Designing an antibody against a Rhizoctonia solani chromo domain protein

The surface this antibody covers combines glutamate-rich loops with strands bearing aromatic and polar side chains. It belongs to a chromo domain-containing protein from Rhizoctonia solani, and the binder is an Fv, made of a VH and a VL chain. Every structure and binding outcome here comes from computation, not from experiment.

Target sequence: MGEEEYKVEQIIDAKQQQGKWFYLIKWKGYGPEDNSWEPEELLEHSQEEIKRFNQTRLKKACDSAKSL

Starting design: VH: EVQLQQSGTVLARPGASVKMSCEASGYTFTDYWMHWVKQRPGQGLEWIGAIYPGKGTTSYIQKFKGKAKLTAVTSTTSVYMELSSLTNEDSAVYYCTLLPEAGRHDYWGQGTLVTVSA VL: EIVLTQSPVTLSVTPGDSVSLSCRASRDIMRNLHWFQQTSHESPRLLIKYANKLASGIPSRFSGSGSGTDFTLSINSVETEDFGMYFCQQTFSFAFTFGGGTKLEIK

This is the structural model for those sequences.
């Protein structure tokens, strides 16, 4: 299919594997069964989404530590 | 309708350089890595490198650092690969491709044949 | 750089046989491994993405399994159009290396 470009709809999760960051991607126009772990280096066009996801993740971690 | 149209067959002598092209259409050229793959006759596929046209960022496998050089021209949605210091080992078909890096369909050019002979 | 080792190098079979092709990675690549087919003088085409997901338009006799370092491509009841080369490729990390290939040939 060449009519619509495949774009990141949402970054769902992140993990580090062998010193490299990977992000679990929900792809626009596809269901959750097509989610995939992608290396950060491949995601040049999604850097703003990655920044937002990481900032949200850090805030949640900080809030949890306060509630201890 | 993504299309990758590659330049024609090249006949070259040892020691020369060749520059081949891959013209892309049907998608946002600047948003996706364009990969290059070598295949010698009757042999396997070899990843050479890739370029991200939106920033001009490149990555090469070690074997091809200094041998291959990738550039992109946004105004013509074209990627170029230059191979330098040609030897017989460089005789091959070279493909440009959009690999399934985004988890979707792959797209391949038709290949450019390079023949290096004395 | 991640090395992918395919075996066997050549597999000779009769149409109707079922076969399995192996790809082993030099390190854990999760499920970021893909299988390509190349018949005759055409460009390769994707068969299986992310270890076990059938690509669009590919017959269901093809299937994939594995994760980490050991991966398998299976062809249930080989058909005459299936003879050719099969390559695995990883997209865990640049450089996105290919395996050396397995030739599927008629016996």
């Amino acid at each position: 299919m060449g009519e619509e470009e495949y774009k990141v709809e949402q970054i769902i999760d992140a993990k580090q594997q062998q010193g490299k960051w990977f992000y679990l991607i929900k792809w626009k126009g596809y269901g959750p069964e097509d989610n995939s772990w992608e290396p950060e280096e491949l995601l040049e066009h999604s850097q703003e989404e990655i920044k937002r996801f990481n900032q949200t993740r850090l805030k949640k971690a900080c809030d949890s530590a306060k509630s201890l | 309708e993504v299309q990758l149209q590659q330049s024609g067959t090249v006949l070259a002598r040892p020691g020369a350089s060749v520059k081949m092209s891959c013209e892309a259409s049907g998608y946002t050229f600047t948003d996706y890595w364009m990969h290059w793959v070598k295949q010698r006759p009757g042999q396997g596929l070899e990843w050479i490198g890739a370029i991200y046209p939106g920033k001009g960022t490149t990555s090469y496998i070690q074997k091809f650092k200094g041998k291959a050089k990738l550039t992109a021209v946004t105004s013509t949605t074209s990627v170029y690969m230059e191979l330098s210091s040609l030897t017989n080992e460089d005789s091959a078909v070279y493909y440009c491709t959009l690999l399934p890096e985004a988890g979707r369909h792959d797209y391949w050019g038709q290949g450019t044949l390079v023949t290096v002979s004395a | 750089e991640i090395v992918l080792t395919q075996s066997p190098v050549t597999l000779s079979v009769t149409p109707g046989d079922s076969v399995s092709l192996s790809c082993r990675a030099s390190r854990d690549i999760m499920r970021n491994l893909h299988w390509f087919q190349q018949t005759s003088h055409e460009s390769p085409r994707l068969l299986i993405k992310y270890a076990n997901k059938l690509a669009s338009g590919i017959p269901s006799r093809f299937s994939g399994s594995g994760s980490g370092t050991d991966f398998t491509l299976s062809i249930n009841s080989v058909e005459t159009e299936d003879f050719g080369m099969y390559f695995c490729q990883q997209t865990f990390s640049f450089a996105f290396t290919f395996g050396g290939g397995t030739k599927l040939e008629i016996k």

Residues are numbered sequentially along each chain. Each design is made from, and compared with, the best one so far, called the parent sequence.

VH Y52, in CDR-H2, lies against target E44 and hydrogen-bonds to the H45 backbone. VL Y50, in CDR-L2, rests on target S36 and E38 and hydrogen-bonds to E38. Is the VH Y52N + VL Y50T variant predicted to be the better binder? No, it is predicted to be far worse. The model finds no reliable placement for the antibody. Shorter side chains probably cannot replace the rings, but the loss cannot be assigned to either change alone.

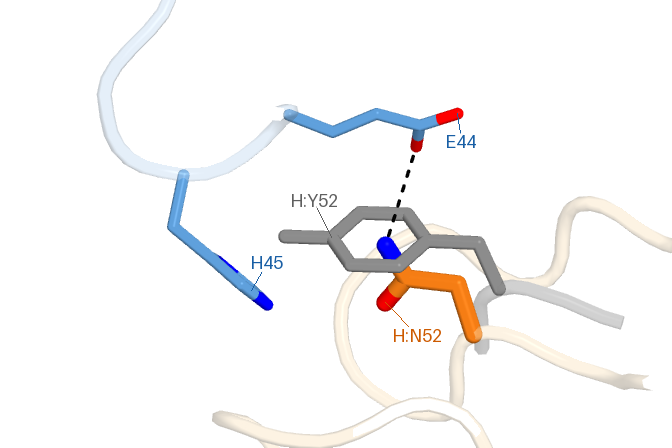
VH Y52N beside target E44 and H45, with the old side chain in gray, the new one in orange and target residues in blue. These views use one predicted model apiece and draw its polar contacts as dashes; the description keeps to bonds found in a majority of the models.

VH T57, in CDR-H2, only grazes target E44. If T57K were made, would predicted binding suffer? No, it would improve. The lysine lies along E44 and forms a salt bridge with it, so greater reach and positive charge are the likely reasons. Elsewhere, VH Y32 gains contact with target Y6, VH E101 meets W27, and the VH G103 backbone hydrogen-bonds to Y30. T57K joins the parent sequence.

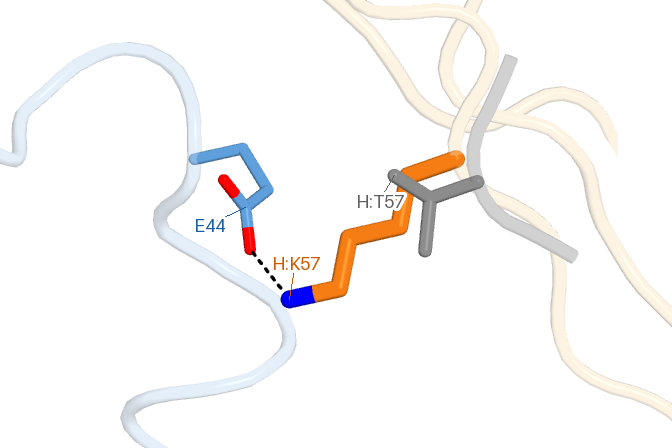
VH T57K beside target E44.

VH E101, in CDR-H3, sits against target W27 and L42. What would you expect E101H to do to binding, if anything? It is predicted to strengthen it. The histidine keeps only the L42 contact, and the bond from VH G103 to target Y30 disappears, so contacts do not explain the gain. Removing a negative charge that faces an acidic target may be what helps. E101H is carried forward.

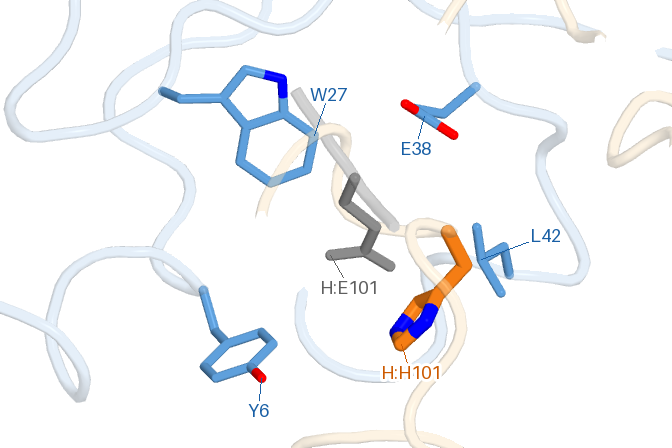
VH E101H with target Y6, W27, E38 and L42.

VL D28, in CDR-L1, hydrogen-bonds to target Q17 through its side chain and to Q18 through its backbone. Should we expect D28H to boost binding? No, expect about the same. The Q17 bond goes, as does a distant one from VH K55 to the target E44 backbone, but the Q18 bond stays. The aspartate side chain seems to add little, and the parent sequence stands.

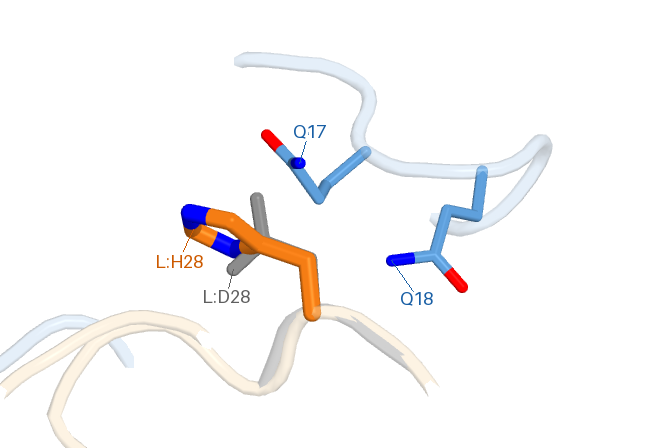
VL D28H beside target Q17 and Q18.

VH K55, in CDR-H2, forms a salt bridge with target E44 and a hydrogen bond to its backbone. Does predicted binding rise after K55Q? No, it falls. The glutamine hardly reaches E44, and a new bond from the VH D31 backbone to target H45 does not compensate. Glutamine is polar but uncharged, which suggests that the charge matters here. K55 stays.

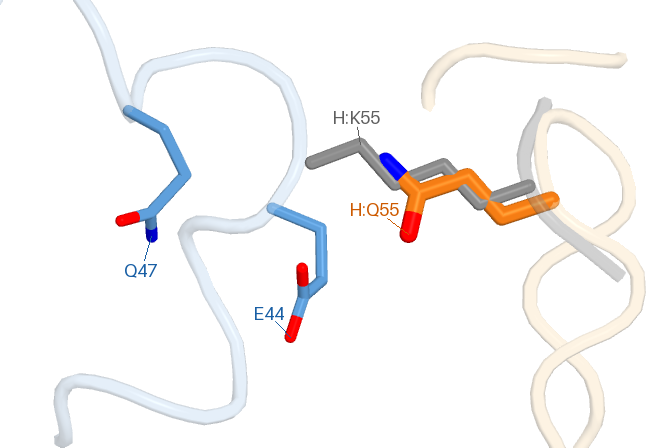
VH K55Q with target E44 and Q47.

VL D28 still holds its hydrogen bonds to target Q17 and Q18. Is the D28S variant predicted to be the better binder? No, it is predicted to be comparable. Serine keeps just the backbone bond to Q18, which needs no particular side chain. VH G103 regains its bond to target Y30, while VH K55 loses its bond to the E44 backbone. The change is not kept.

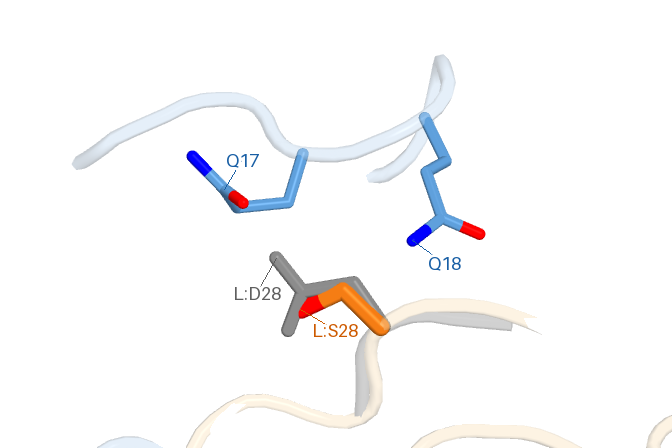
VL D28S beside target Q17 and Q18.

VL D28E lengthens the acidic side chain at that same position by target Q17 and Q18. If it were made, would predicted binding suffer? No, it would hold steady. Only the Q18 bond remains, and the VH contacts shift as they do with serine. Histidine, serine and glutamate all fare like aspartate, so neither size nor charge appears decisive. The parent sequence keeps D28.

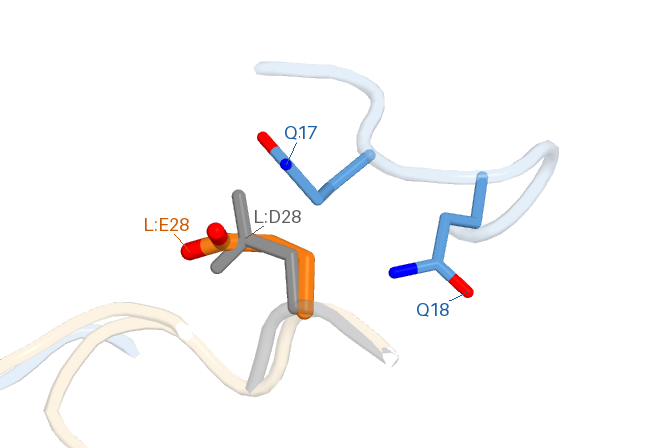
VL D28E beside target Q17 and Q18.

VH R104, in CDR-H3, leans on target E5 and Y6. What would you expect R104F to do to binding? Probably nothing, according to the prediction. Phenylalanine touches the same residues, although VH K55 again loses its bond to the target E44 backbone. The arginine makes no salt bridge, so it may simply offer surface that a ring can also supply. R104 is retained.

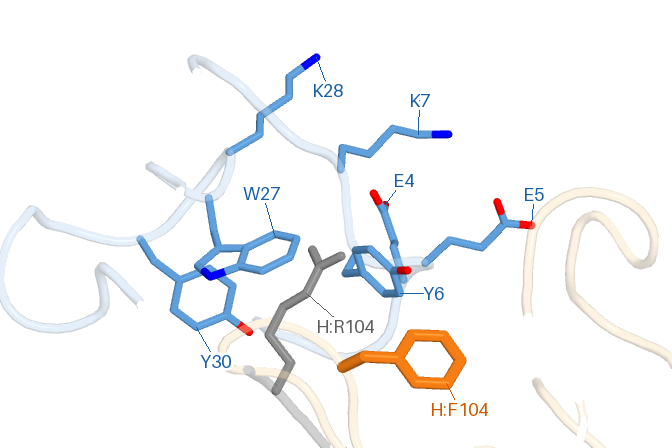
VH R104F with target residues including E5, Y6, W27 and Y30.

VH G26, in CDR-H1, just brushes target E3. Should we expect G26D to boost binding? No, expect little difference. The aspartate makes no lasting contact, probably because it sits at the rim of the interface. Hydrogen bonds appear from VH T28 to target E3 and from VH Y107 to target Y6, while the one from VH K55 to the E44 backbone drops out. The parent sequence is unchanged.

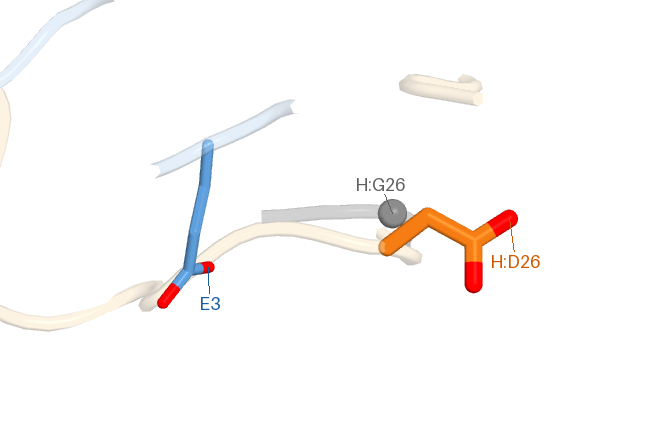
VH G26D near target E3.

In CDR-H3, VH R104 contacts target E5 and Y6, and VH Y107 only skims Y6. Does predicted binding rise after R104H + Y107I? No, it stays roughly flat. The histidine keeps Y6 but loses E5, the isoleucine has no consistent partner, and VH T28 gains a hydrogen bond to E5. Neither original side chain seems essential, though opposing effects could cancel. Neither change is adopted.

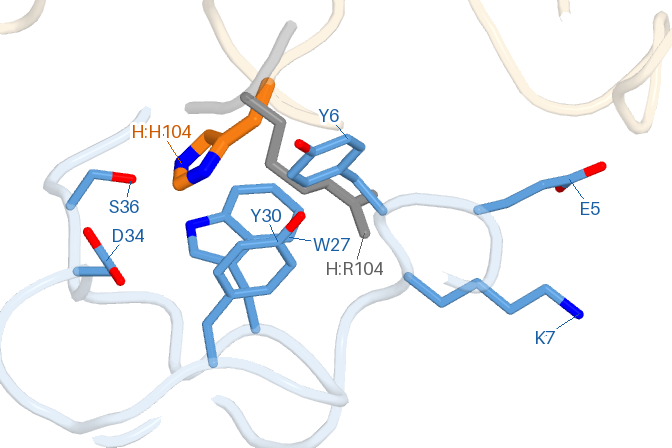
VH R104H with target residues including E5, Y6, W27 and Y30.

VH H101 rests on target L42. Is the H101I variant predicted to be the better binder? No, the two are predicted to be comparable. Isoleucine trades L42 for contact with target Y6 and W27. That two such different residues do equally well fits the idea that the earlier gain came from removing the glutamate. H101 remains.

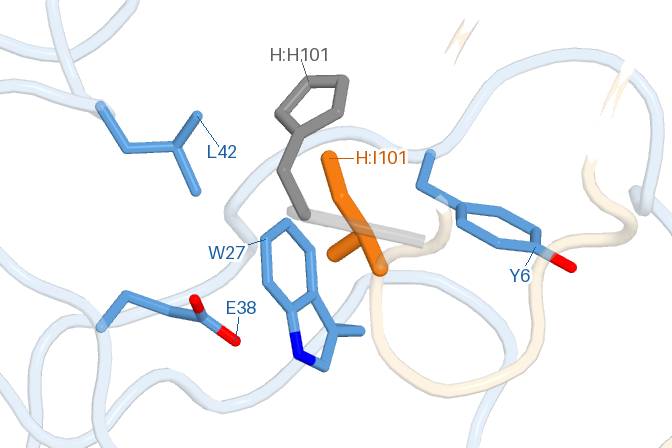
VH H101I with target Y6, W27, E38 and L42.

VH R104 lies against target E5 and Y6, while VL Y50 covers target S36 and E38 and hydrogen-bonds to E38. If VH R104Y + VL Y50R were made, would predicted binding suffer? Yes, it would. The new tyrosine touches only Y6, and the new arginine only S36, forming no salt bridge with E38. Since VH position 104 tolerates other rings, losing VL Y50 is the likelier cause, but no design isolates it. Both changes are dropped.

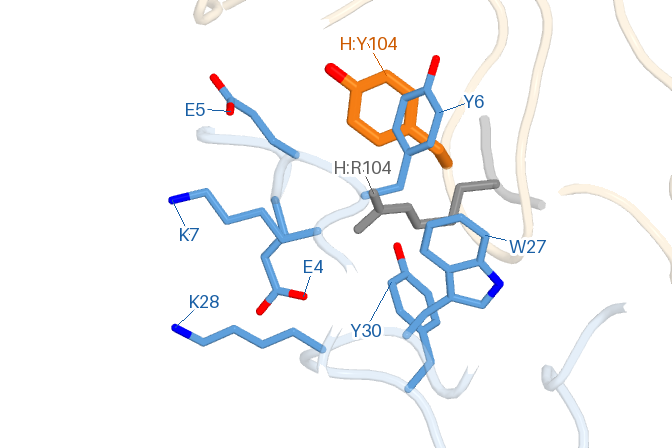
VH R104Y with target residues including E5, Y6, W27 and Y30.

VL F92, in CDR-L3, nestles against target Q17, Q18 and F22. What would you expect F92W to do to binding? It is predicted to weaken it. Tryptophan keeps Q17 and F22, hydrogen-bonds to Q17 and reaches W37, but leaves Q18. CDR-L1 also rearranges: VL D28 loses its original bonds, VL R27 and the D28 backbone form new ones, and VL M30 moves from target Q17 to W37. The larger ring may crowd a snug site, and F92 stays.

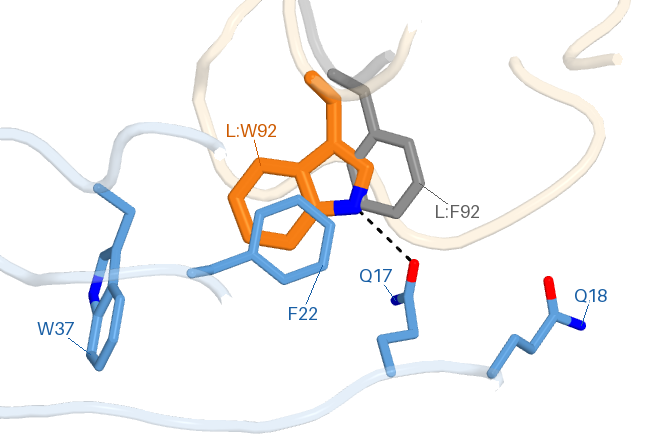
VL F92W with target Q17, Q18, F22 and W37.

VL F92K puts a flexible, charged side chain where that phenyl ring meets target Q17, Q18 and F22. Should we expect it to boost binding? No, expect a steep decline. Lysine hydrogen-bonds to Q17 but packs only against F22. VL D28, M30 and S93 lose contacts with target Q18, Q17 and K20 respectively, and new ones, including a salt bridge from VL K53 to target D34, do not make up for it. The site seems to favor a nonpolar ring of phenylalanine's size, so the change is discarded.

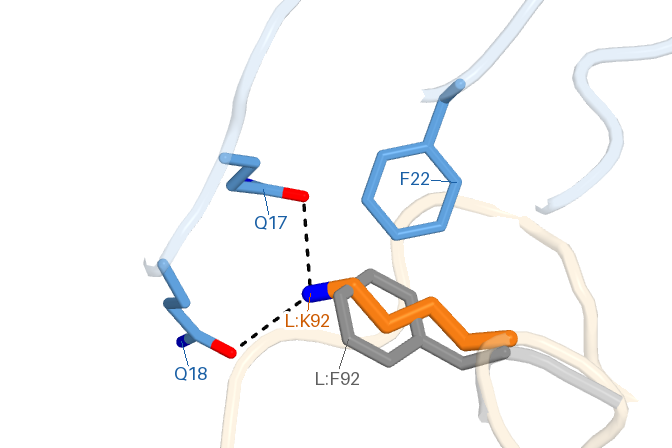
VL F92K with target Q17, Q18 and F22.

In CDR-H3, VH A102 touches target W27, and VH G103 has no stable contact. Does predicted binding rise after A102G + G103P? Yes, it rises. The proline packs against target Y6, W27 and Y30, and its backbone hydrogen-bonds to Y6. The new glycine's backbone bonds to target E38, and hydrogen bonds also form from VH H101 to E38 and from VH T28 to E5. Glycine may let the loop turn so that proline settles among the aromatic rings, but the credit belongs to the pair. Both changes are kept.

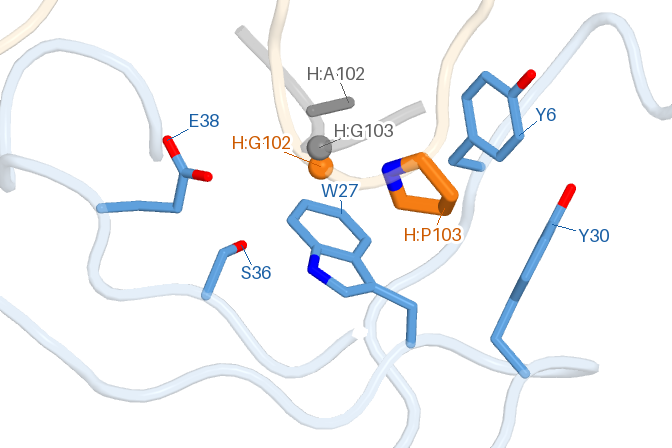
VH A102G + G103P with target Y6, W27, Y30, S36 and E38.

The best design overall carries VH T57K + E101H + A102G + G103P, with VL unchanged. It is predicted to bind far better than the starting design, and its interface is modelled with confidence.

Final design: VH: EVQLQQSGTVLARPGASVKMSCEASGYTFTDYWMHWVKQRPGQGLEWIGAIYPGKGKTSYIQKFKGKAKLTAVTSTTSVYMELSSLTNEDSAVYYCTLLPHGPRHDYWGQGTLVTVSA VL: EIVLTQSPVTLSVTPGDSVSLSCRASRDIMRNLHWFQQTSHESPRLLIKYANKLASGIPSRFSGSGSGTDFTLSINSVETEDFGMYFCQQTFSFAFTFGGGTKLEIK

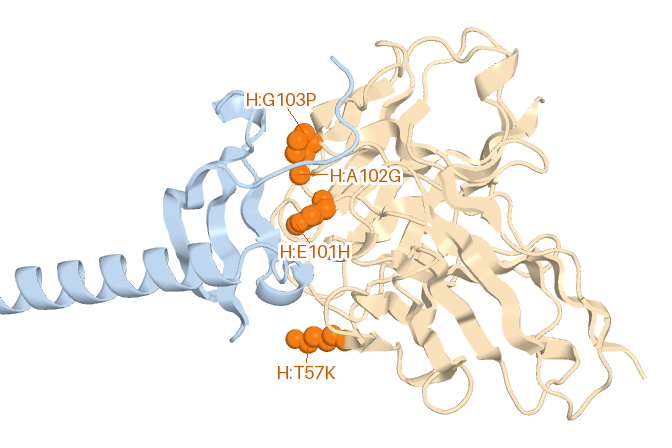
The whole final complex, with the target in pale blue, the binder in pale orange and side chains that differ from the start as orange spheres.

Against this target, the predictions favor lysines at VH 55 and 57 to pair with target E44, an uncharged residue at VH 101 near L42 and E38, and glycine followed by proline at VH 102 and 103 to meet Y6, W27 and Y30. They favor phenylalanine at VL 92, against target Q17, Q18 and F22. The tyrosines at VH 52 and VL 50 look worth keeping, although each was changed only as part of a pair. VH 26, VH 104 and VL 28 tolerate the replacements tried, without gain. The changes to avoid, on these predictions, are removing the charge at VH 55, restoring glutamate at VH 101, placing a bulkier or charged residue at VL 92, and shortening both tyrosines together.